# Editing an antibody Fv against an archaeal ribosomal subunit interface protein

The target is the ribosomal subunit interface protein from Candidatus Woesearchaeota archaeon.

Target sequence: MSKVNYIGLKSLDATEGEILKTLVLKYLVKLDRSLPNGNVKFHVKLHEIGGKVKYSFHARVKAEKEILGSAADDWDLRRTVHKVMKKLLSSVEHKLKLDGQKQEKFHPKRAKRGFGKSIKMKLKGLVKFR

Starting Fv, numbered sequentially along each chain: VH: QVQLQQSRAELARPGASVKMSCKASGYTFTRYTMQWVKQRPGQALEWIGYIFQNDPITKNNQKFKDKATLTADKSSSTAYMQLSSLTSDDSAVYYCARGTSSDYYWGQGTTLTVSS VL: DIVLTQSPAILSVTPGDSVSLSCRASQSEEVPYHWYQQRSHESPRLLITYTTPSQSGIPSRFSGNGSGTDFTLNINSVETEDFGMYFCQQSYDLPLTFGGGTKLEIK

Computed backbone of the complex, before any changes:
Amino acid sequence: MSKVNYIGLKSLDATEGEILKTLVLKYLVKLDRSLPNGNVKFHVKLHEIGGKVKYSFHARVKAEKEILGSAADDWDLRRTVHKVMKKLLSSVEHKLKLDGQKQEKFHPKRAKRGFGKSIKMKLKGLVKFR
Amino acid sequence: QVQLQQSRAELARPGASVKMSCKASGYTFTRYTMQWVKQRPGQALEWIGYIFQNDPITKNNQKFKDKATLTADKSSSTAYMQLSSLTSDDSAVYYCARGTSSDYYWGQGTTLTVSS
Amino acid sequence: DIVLTQSPAILSVTPGDSVSLSCRASQSEEVPYHWYQQRSHESPRLLITYTTPSQSGIPSRFSGNGSGTDFTLNINSVETEDFGMYFCQQSYDLPLTFGGGTKLEIK
Repeated sequence: MSKVNYIGLKSLDATEGEILKTLVLKYLVKLDRSLPNGNVKFHVKLHEIGGKVKYSFHARVKAEKEILGSAADDWDLRRTVHKVMKKLLSSVEHKLKLDGQKQEKFHPKRAKRGFGKSIKMKLKGLVKFR
Repeated sequence: QVQLQQSRAELARPGASVKMSCKASGYTFTRYTMQWVKQRPGQALEWIGYIFQNDPITKNNQKFKDKATLTADKSSSTAYMQLSSLTSDDSAVYYCARGTSSDYYWGQGTTLTVSS
Repeated sequence: DIVLTQSPAILSVTPGDSVSLSCRASQSEEVPYHWYQQRSHESPRLLITYTTPSQSGIPSRFSGNGSGTDFTLNINSVETEDFGMYFCQQSYDLPLTFGGGTKLEIK
């Protein structure tokens, strides 16, 4: 089950912080379908620009061997969460498709290995472990 | 310009329910929370909860969990608060407020009087 | 719940005096506070927020400072329109909480 660790959450007021967590959790449900053991780090920053406050969010997910990340800046809290989490989901889904394609290319010899003699690679490692 | 127009004063009997409204104008209703606050005469402000109208997302102060129900109608840009099982302790002015980390705009308040 | 303790409860002053209102939080975290003014029979008016310490349209005689759990609202040279109630509010944690208030009244 994927989890989220927030860094800088207290830069937001408590109401905004609660809304952020609630919105991120809705996206985490989608992430779980692709990456159930994900550990998301979610960084919160606010920037004052011209007397206004701009949200700056970064999300990274660490799954086994890979770190995938996304970032978004916007003036609207909900829109910033939407942007950063959609980018993260897209990155995860894209990575999983590439890994699936690599695995498919590495399995073509199952169809050909049903042959009686193919089975035995005379590699040093295989012979040694006898 | 931002305006929050609250419904008229209410008079209710103990045990009844009331539903008061807060009509927003001058901004995109769904971009901001609507907060609700109670103030008894001569007493401090007490946070009841908020609604973020999009989903919606609501959160109540635990003290008001079984007392106040927060809803909204996006098509009319109106937030609602229903108070149930009224007692004399519910007699107060109730405010709606639109809040962010940088801005708060308040309605004029709705006075509720609960008497037998 | 974070408890905000305001002091004094009542502050009697003459116009022209400078005063400081205190708000103390029950938890030890650096948290910006909001300060509100509430005149008789009116809704609260935001004076100070943690993200914009100088609010547009708020007279310069109002200022806020503080660190950790202690926060102060300063009013330099009180004017007659300043009499009323003042509340601090924390937005660090839910539930949002307000101080008990300080009544600023004419001596």

All structures and binding effects here are predictions from computer-generated interfaces, not measurements.

## Design 1: heavy-chain S101R and light-chain L94F

Heavy-chain S101R with light-chain L94F moves predicted binding upward. In CDR-H3, serine only grazes target D13 and E16. The longer arginine forms a salt bridge with E16, lies against target V53 and hydrogen-bonds to the target S11 backbone. In CDR-L3, phenylalanine keeps leucine's contacts with target A14 and E18 and adds T15.

These gains seem to outweigh the loss of a hydrogen bond and a salt bridge from light-chain Y92 and D93 to target K10. Both edits carry forward as the running best.

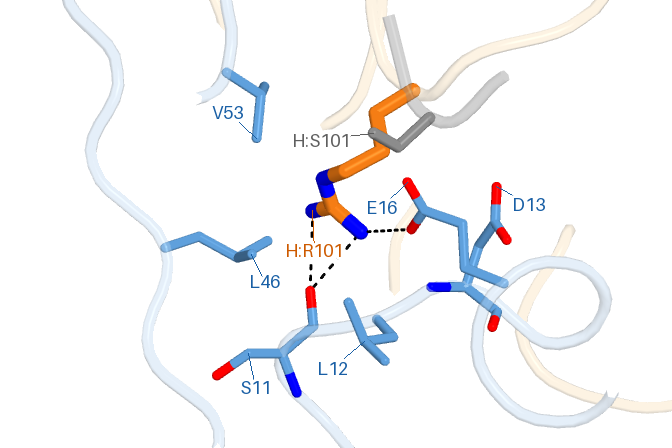
Heavy-chain S101R near target S11, E16 and V53, with the old side chain gray, the new one orange and target residues blue. Each close-up shows one of several predicted models, with close polar atoms joined by dashes; a bond that most other predictions lack is treated as absent in the text.

## Design 2: light-chain P53K and Y92R

For light-chain P53K and Y92R, the model predicts improved binding. Lysine forms a salt bridge from CDR-L2 to target E48, where proline has no lasting contact. In CDR-L3, arginine replaces a loosely engaged tyrosine and hydrogen-bonds to the target backbone at K10 and L12. Either edit could supply the gain, and both are kept.

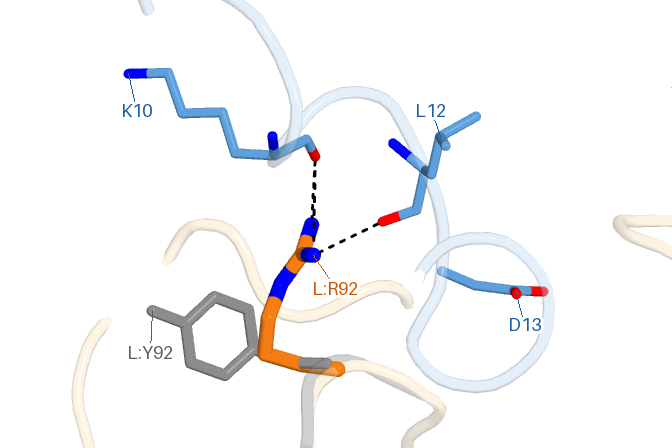
Light-chain Y92R beside target K10, L12 and D13.

## Design 3: heavy-chain I57L and light-chain S91P

The variant with heavy-chain I57L and light-chain S91P is expected to bind less tightly than the running best. In CDR-H2, isoleucine rests on I19, T22 and L23 of a target helix, while the differently branched leucine misses L23. Proline in CDR-L3 keeps the backbone hydrogen bond to target A14 and adds contact with D13. A poorer hydrophobic fit or a stiffer loop could be responsible. Neither edit is kept.

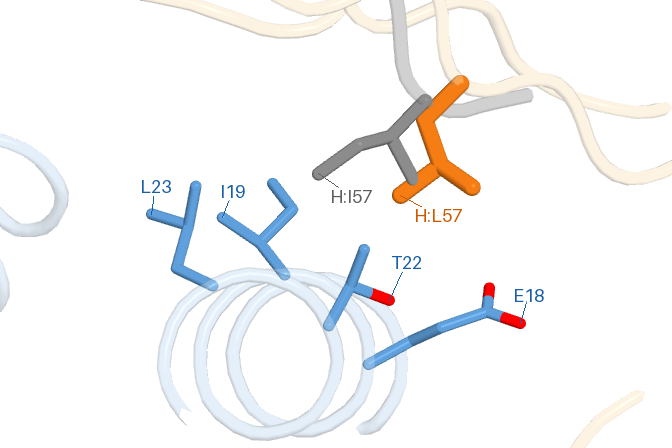
Heavy-chain I57L with target I19, T22 and L23.

## Design 4: heavy-chain N54D and T100V

Heavy-chain N54D and T100V leave predicted binding about level. Despite its negative charge, aspartate in CDR-H2 makes less contact with target R78 than asparagine does. Valine in CDR-H3 sits more snugly against target E16 than threonine, and the heavy-chain T30 backbone gains a hydrogen bond to target R78. The changes may cancel, and the running best stands.

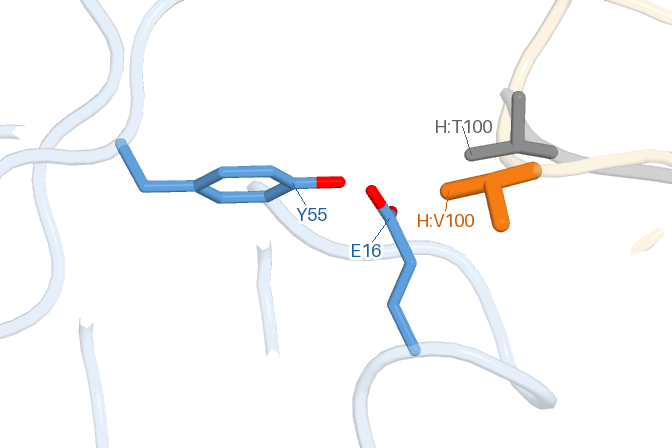
Heavy-chain T100V near target E16 and Y55.

## Design 5: light-chain S91R and F94D

Modelled binding is severely impaired by light-chain S91R and F94D. Arginine preserves the backbone bond to target A14, but aspartate gives up the ring's packing across target A14, T15 and E18. Light-chain R92 also loses its hold on target K10 and L12. Replacing a broad nonpolar surface with a negative charge near a glutamate is a plausible cause. Both edits are dropped.

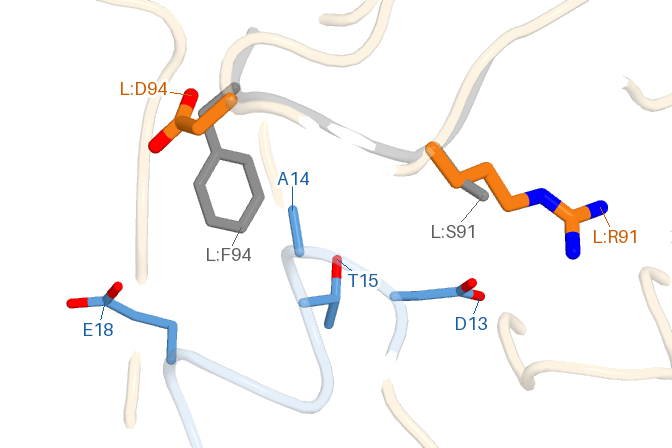
Light-chain F94D and S91R with target D13, A14, T15 and E18.

## Design 6: heavy-chain R101Y and light-chain L96T

With heavy-chain R101Y and light-chain L96T, the Fv is predicted to bind more weakly than the running best. Tyrosine trades the salt bridge to target E16 and contact with V53 for a backbone hydrogen bond to E16 and contact with target Y55. Threonine in CDR-L3 loses leucine's faint touch on target A14 and T15. Either loss may matter, and neither edit stays.

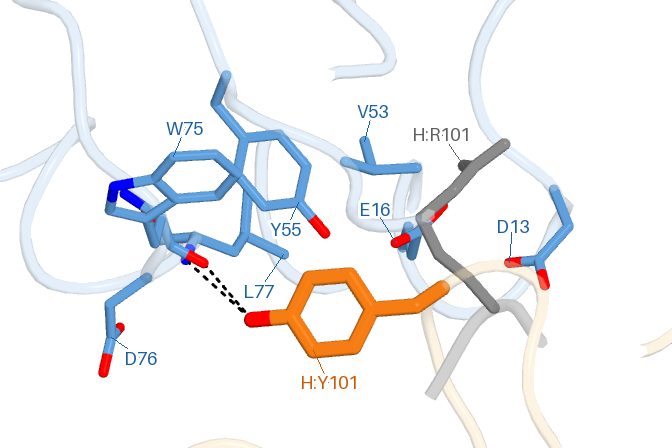
Heavy-chain R101Y among target E16, V53 and Y55.

## Design 7: heavy-chain R31L and light-chain K53G

Heavy-chain R31L with light-chain K53G sends predicted binding downward. Leucine in CDR-H1 still meets target D76 but cannot form arginine's salt bridge, and glycine removes the bridge to target E48. The cost may come from losing these charge pairs together, or from glycine loosening its loop. The running best is unchanged.

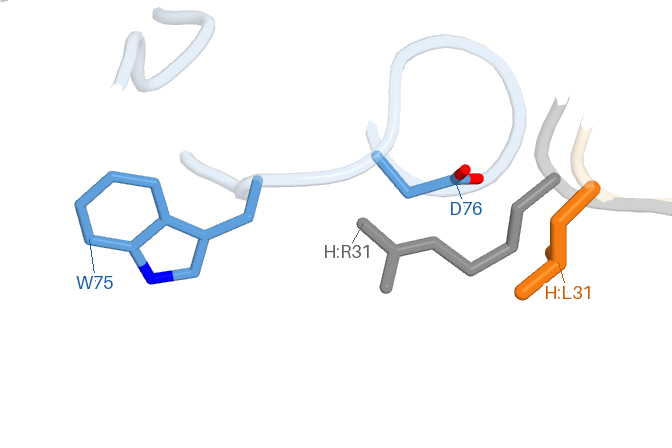
Heavy-chain R31L beside target W75 and D76.

## Design 8: heavy-chain R101E and light-chain S91R

The model finds binding essentially unaltered by heavy-chain R101E and light-chain S91R. Glutamate loses the bridge to target E16 and sits near the like charges of target D13 and E16, although it hydrogen-bonds to the D13 backbone. Light-chain R91 keeps the backbone bond to target A14, while heavy-chain R31 swaps its bridge to target D76 for contacts with W75. The contacts do not explain why the charge reversal is tolerated. Neither edit is adopted.

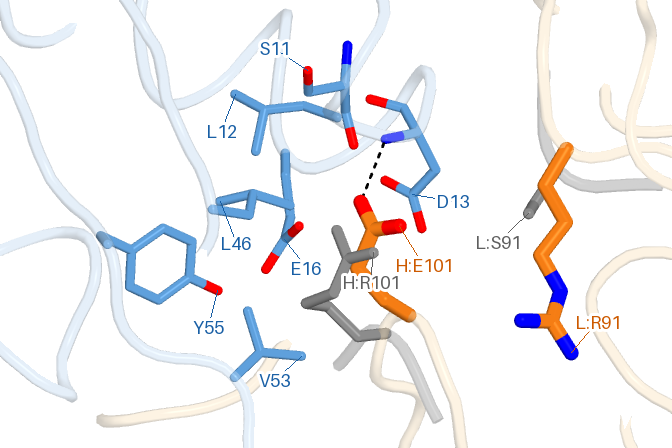
Heavy-chain R101E and light-chain S91R near target D13, E16 and V53.

## Design 9: light-chain Y50D and K53Q

The light-chain Y50D and K53Q variant is expected to bind about as tightly as the running best. CDR-L2 loses tyrosine's glancing contacts with target D13 and E16 and lysine's bridge to target E48, while heavy-chain R101 slips off target V53. The E48 bridge thus appears dispensable here. The running best stays.

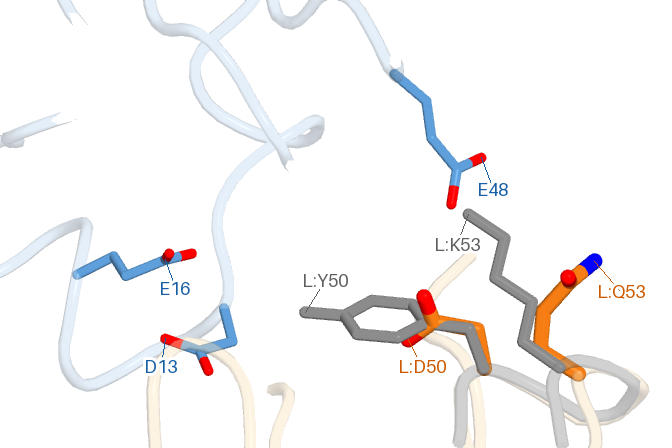
Light-chain K53Q and Y50D with target D13, E16 and E48.

## Design 10: heavy-chain Y50F and light-chain P32K

Heavy-chain Y50F and light-chain P32K raise predicted binding. Without its hydroxyl, the CDR-H2 ring still covers target T15 and I19 and now meets E18. In CDR-L1, lysine replaces a proline that has no stable contact, leaning on acidic target D13 and hydrogen-bonding to the target K10 backbone.

Heavy-chain S102 and light-chain Y50 gain hydrogen bonds to target D13, while light-chain R92 releases target K10 and L12. Better ring packing and a richer polar network may both contribute. The pair joins the running best.

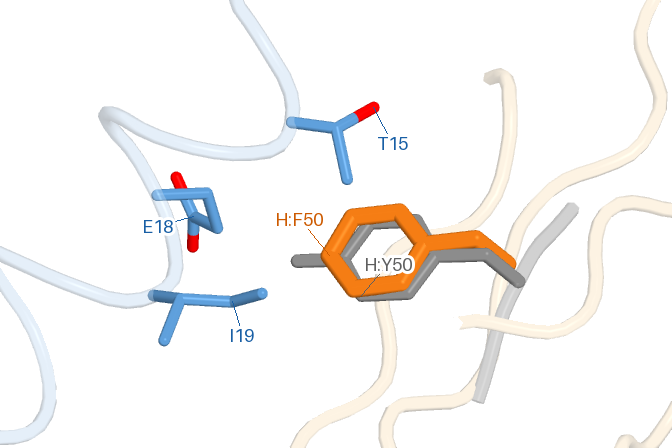
Heavy-chain Y50F with target T15, E18 and I19.

## Design 11: heavy-chain F52N and light-chain L96R

For heavy-chain F52N and light-chain L96R, the prediction is greatly impaired binding. Phenylalanine in CDR-H2 spans target I19 and R78, whereas asparagine only hydrogen-bonds to R78. Neighbouring contacts also go, including a bridge from heavy-chain D55 to target R78. Light-chain R96 merely brushes target T15, so an unpaired charge may compound the lost packing. Both edits are discarded.

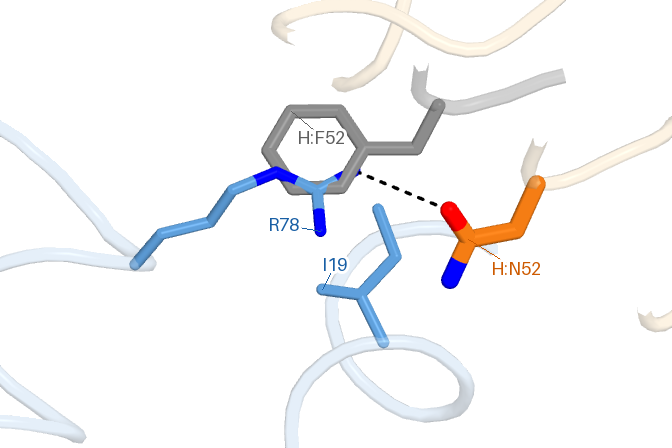
Heavy-chain F52N near target I19 and R78.

## Design 12: heavy-chain R101W and light-chain F94I

An Fv carrying heavy-chain R101W and light-chain F94I is predicted to bind less tightly than the running best. Tryptophan engages target D13 instead of E16 and V53. Isoleucine retains target A14 and E18 but misses T15, which also loses its contacts with heavy-chain T33 and Q35. A looser grip around T15 may explain part of the decline. Neither edit carries forward.

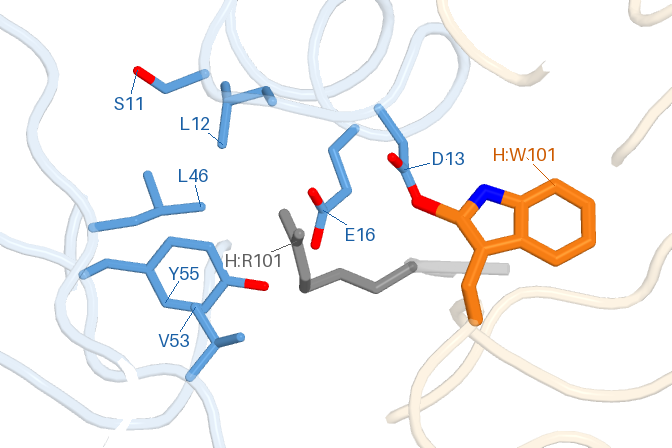
Heavy-chain R101W among target D13, E16 and V53.

## Design 13: heavy-chain R31L and light-chain R92N

Heavy-chain R31L with light-chain R92N produces no clear shift in predicted binding. Leucine forfeits the bridge to target D76, and asparagine skims target A14 just as arginine does. This suggests that R31L alone does not account for the decline in design 7. The running best is retained.

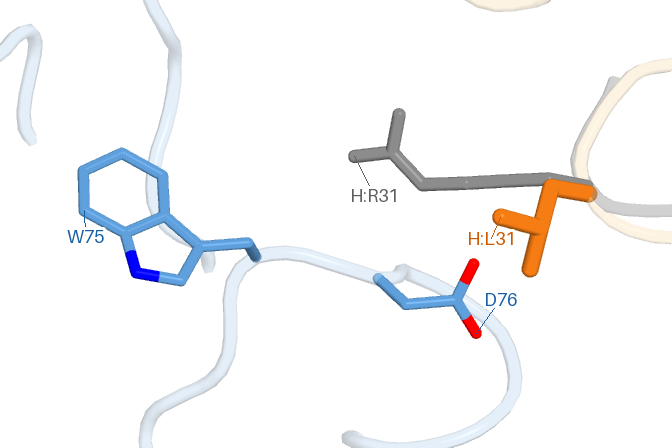
Heavy-chain R31L with target W75 and D76.

## Design 14: heavy-chain F52N and I57S

The model predicts impaired binding for heavy-chain F52N and I57S. Asparagine again exchanges ring packing for a hydrogen bond to target R78, and the heavy-chain D55 bridge to R78 disappears. Serine loses target I19 and L23 and scarcely reaches T22. Small polar groups probably cover this hydrophobic patch poorly, and both edits are set aside.

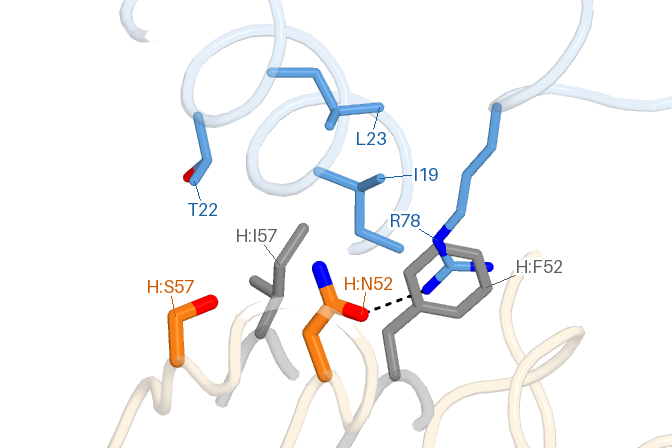
Heavy-chain I57S and F52N with target I19, T22, L23 and R78.

## Design 15: heavy-chain F52W and light-chain S91V

With heavy-chain F52W and light-chain S91V, expected binding is weaker than for the running best. Tryptophan keeps target I19 and R78 and adds L23, but heavy-chain D55 loses its bridge to R78. Valine retains the backbone bond to target A14 yet lacks the hydroxyl that bonds to target D13, and heavy-chain S102 also lets go of D13. The extra packing apparently cannot repay these polar losses. Neither edit is kept.

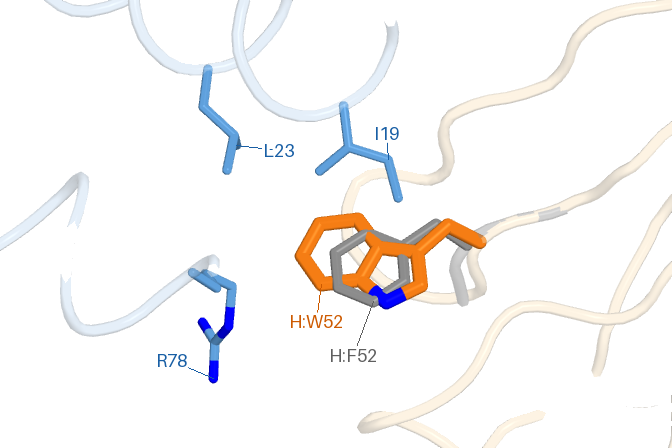
Heavy-chain F52W beside target I19, L23 and R78.

## Design 16: heavy-chain T33K and I57R

Heavy-chain T33K and I57R lower predicted binding sharply. Lysine in CDR-H1 loses threonine's close fit against target T15, and the heavy-chain Q35 hydrogen bond to T15 goes too. Arginine gains a bridge to target E18 and a hydrogen bond to T22 but abandons I19 and L23. Heavy-chain N54 and D55 also release target R78. Long charged side chains seem ill suited to this close-fitting region, and both edits are dropped.

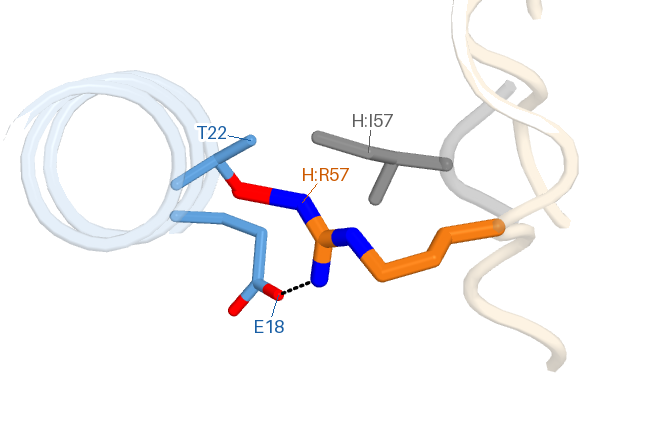
Heavy-chain I57R near target E18 and T22, with the old binder laid onto the new pose.

## The final design

Design 10 is the overall best, with a confidently modelled interface and far better predicted binding than the start. It carries heavy-chain Y50F and S101R and light-chain P32K, P53K, Y92R and L94F.

Final sequence: VH: QVQLQQSRAELARPGASVKMSCKASGYTFTRYTMQWVKQRPGQALEWIGFIFQNDPITKNNQKFKDKATLTADKSSSTAYMQLSSLTSDDSAVYYCARGTRSDYYWGQGTTLTVSS VL: DIVLTQSPAILSVTPGDSVSLSCRASQSEEVKYHWYQQRSHESPRLLITYTTKSQSGIPSRFSGNGSGTDFTLNINSVETEDFGMYFCQQSRDFPLTFGGGTKLEIK

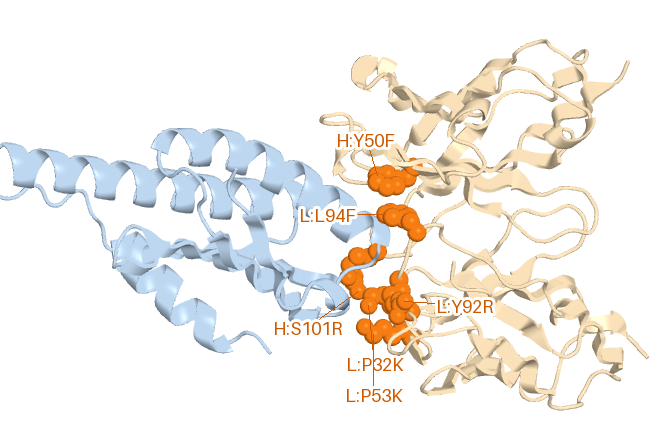
The final complex, with the target pale blue, the binder pale orange and side chains that differ from the start as orange spheres.

## What this target wants from a binder

The predictions favor nonpolar cover along the target helix from A14 to L23: phenylalanine at heavy-chain 50 and 52 and light-chain 94, and isoleucine at heavy-chain 57. They also favor keeping heavy-chain T33 and Q35 against target T15, and heavy-chain D55 paired with target K26 and R78.

Around target D13, the preferred arrangement uses hydrogen-bond donors: serine at light-chain 91 and heavy-chain 102, with light-chain K32 and Y50 alongside. Arginine at heavy-chain 101 suits target E16, although one design tolerates glutamate there. The bridges from heavy-chain R31 to target D76 and light-chain K53 to target E48 each appear individually dispensable.

Because every design pairs edits, preferences at single positions remain inferences. With that caution, the predictions argue against aromatics at heavy-chain 101, long charged residues at heavy-chain 33 and 57 or light-chain 96, and small polar replacements at heavy-chain 52 and 57 or light-chain 94.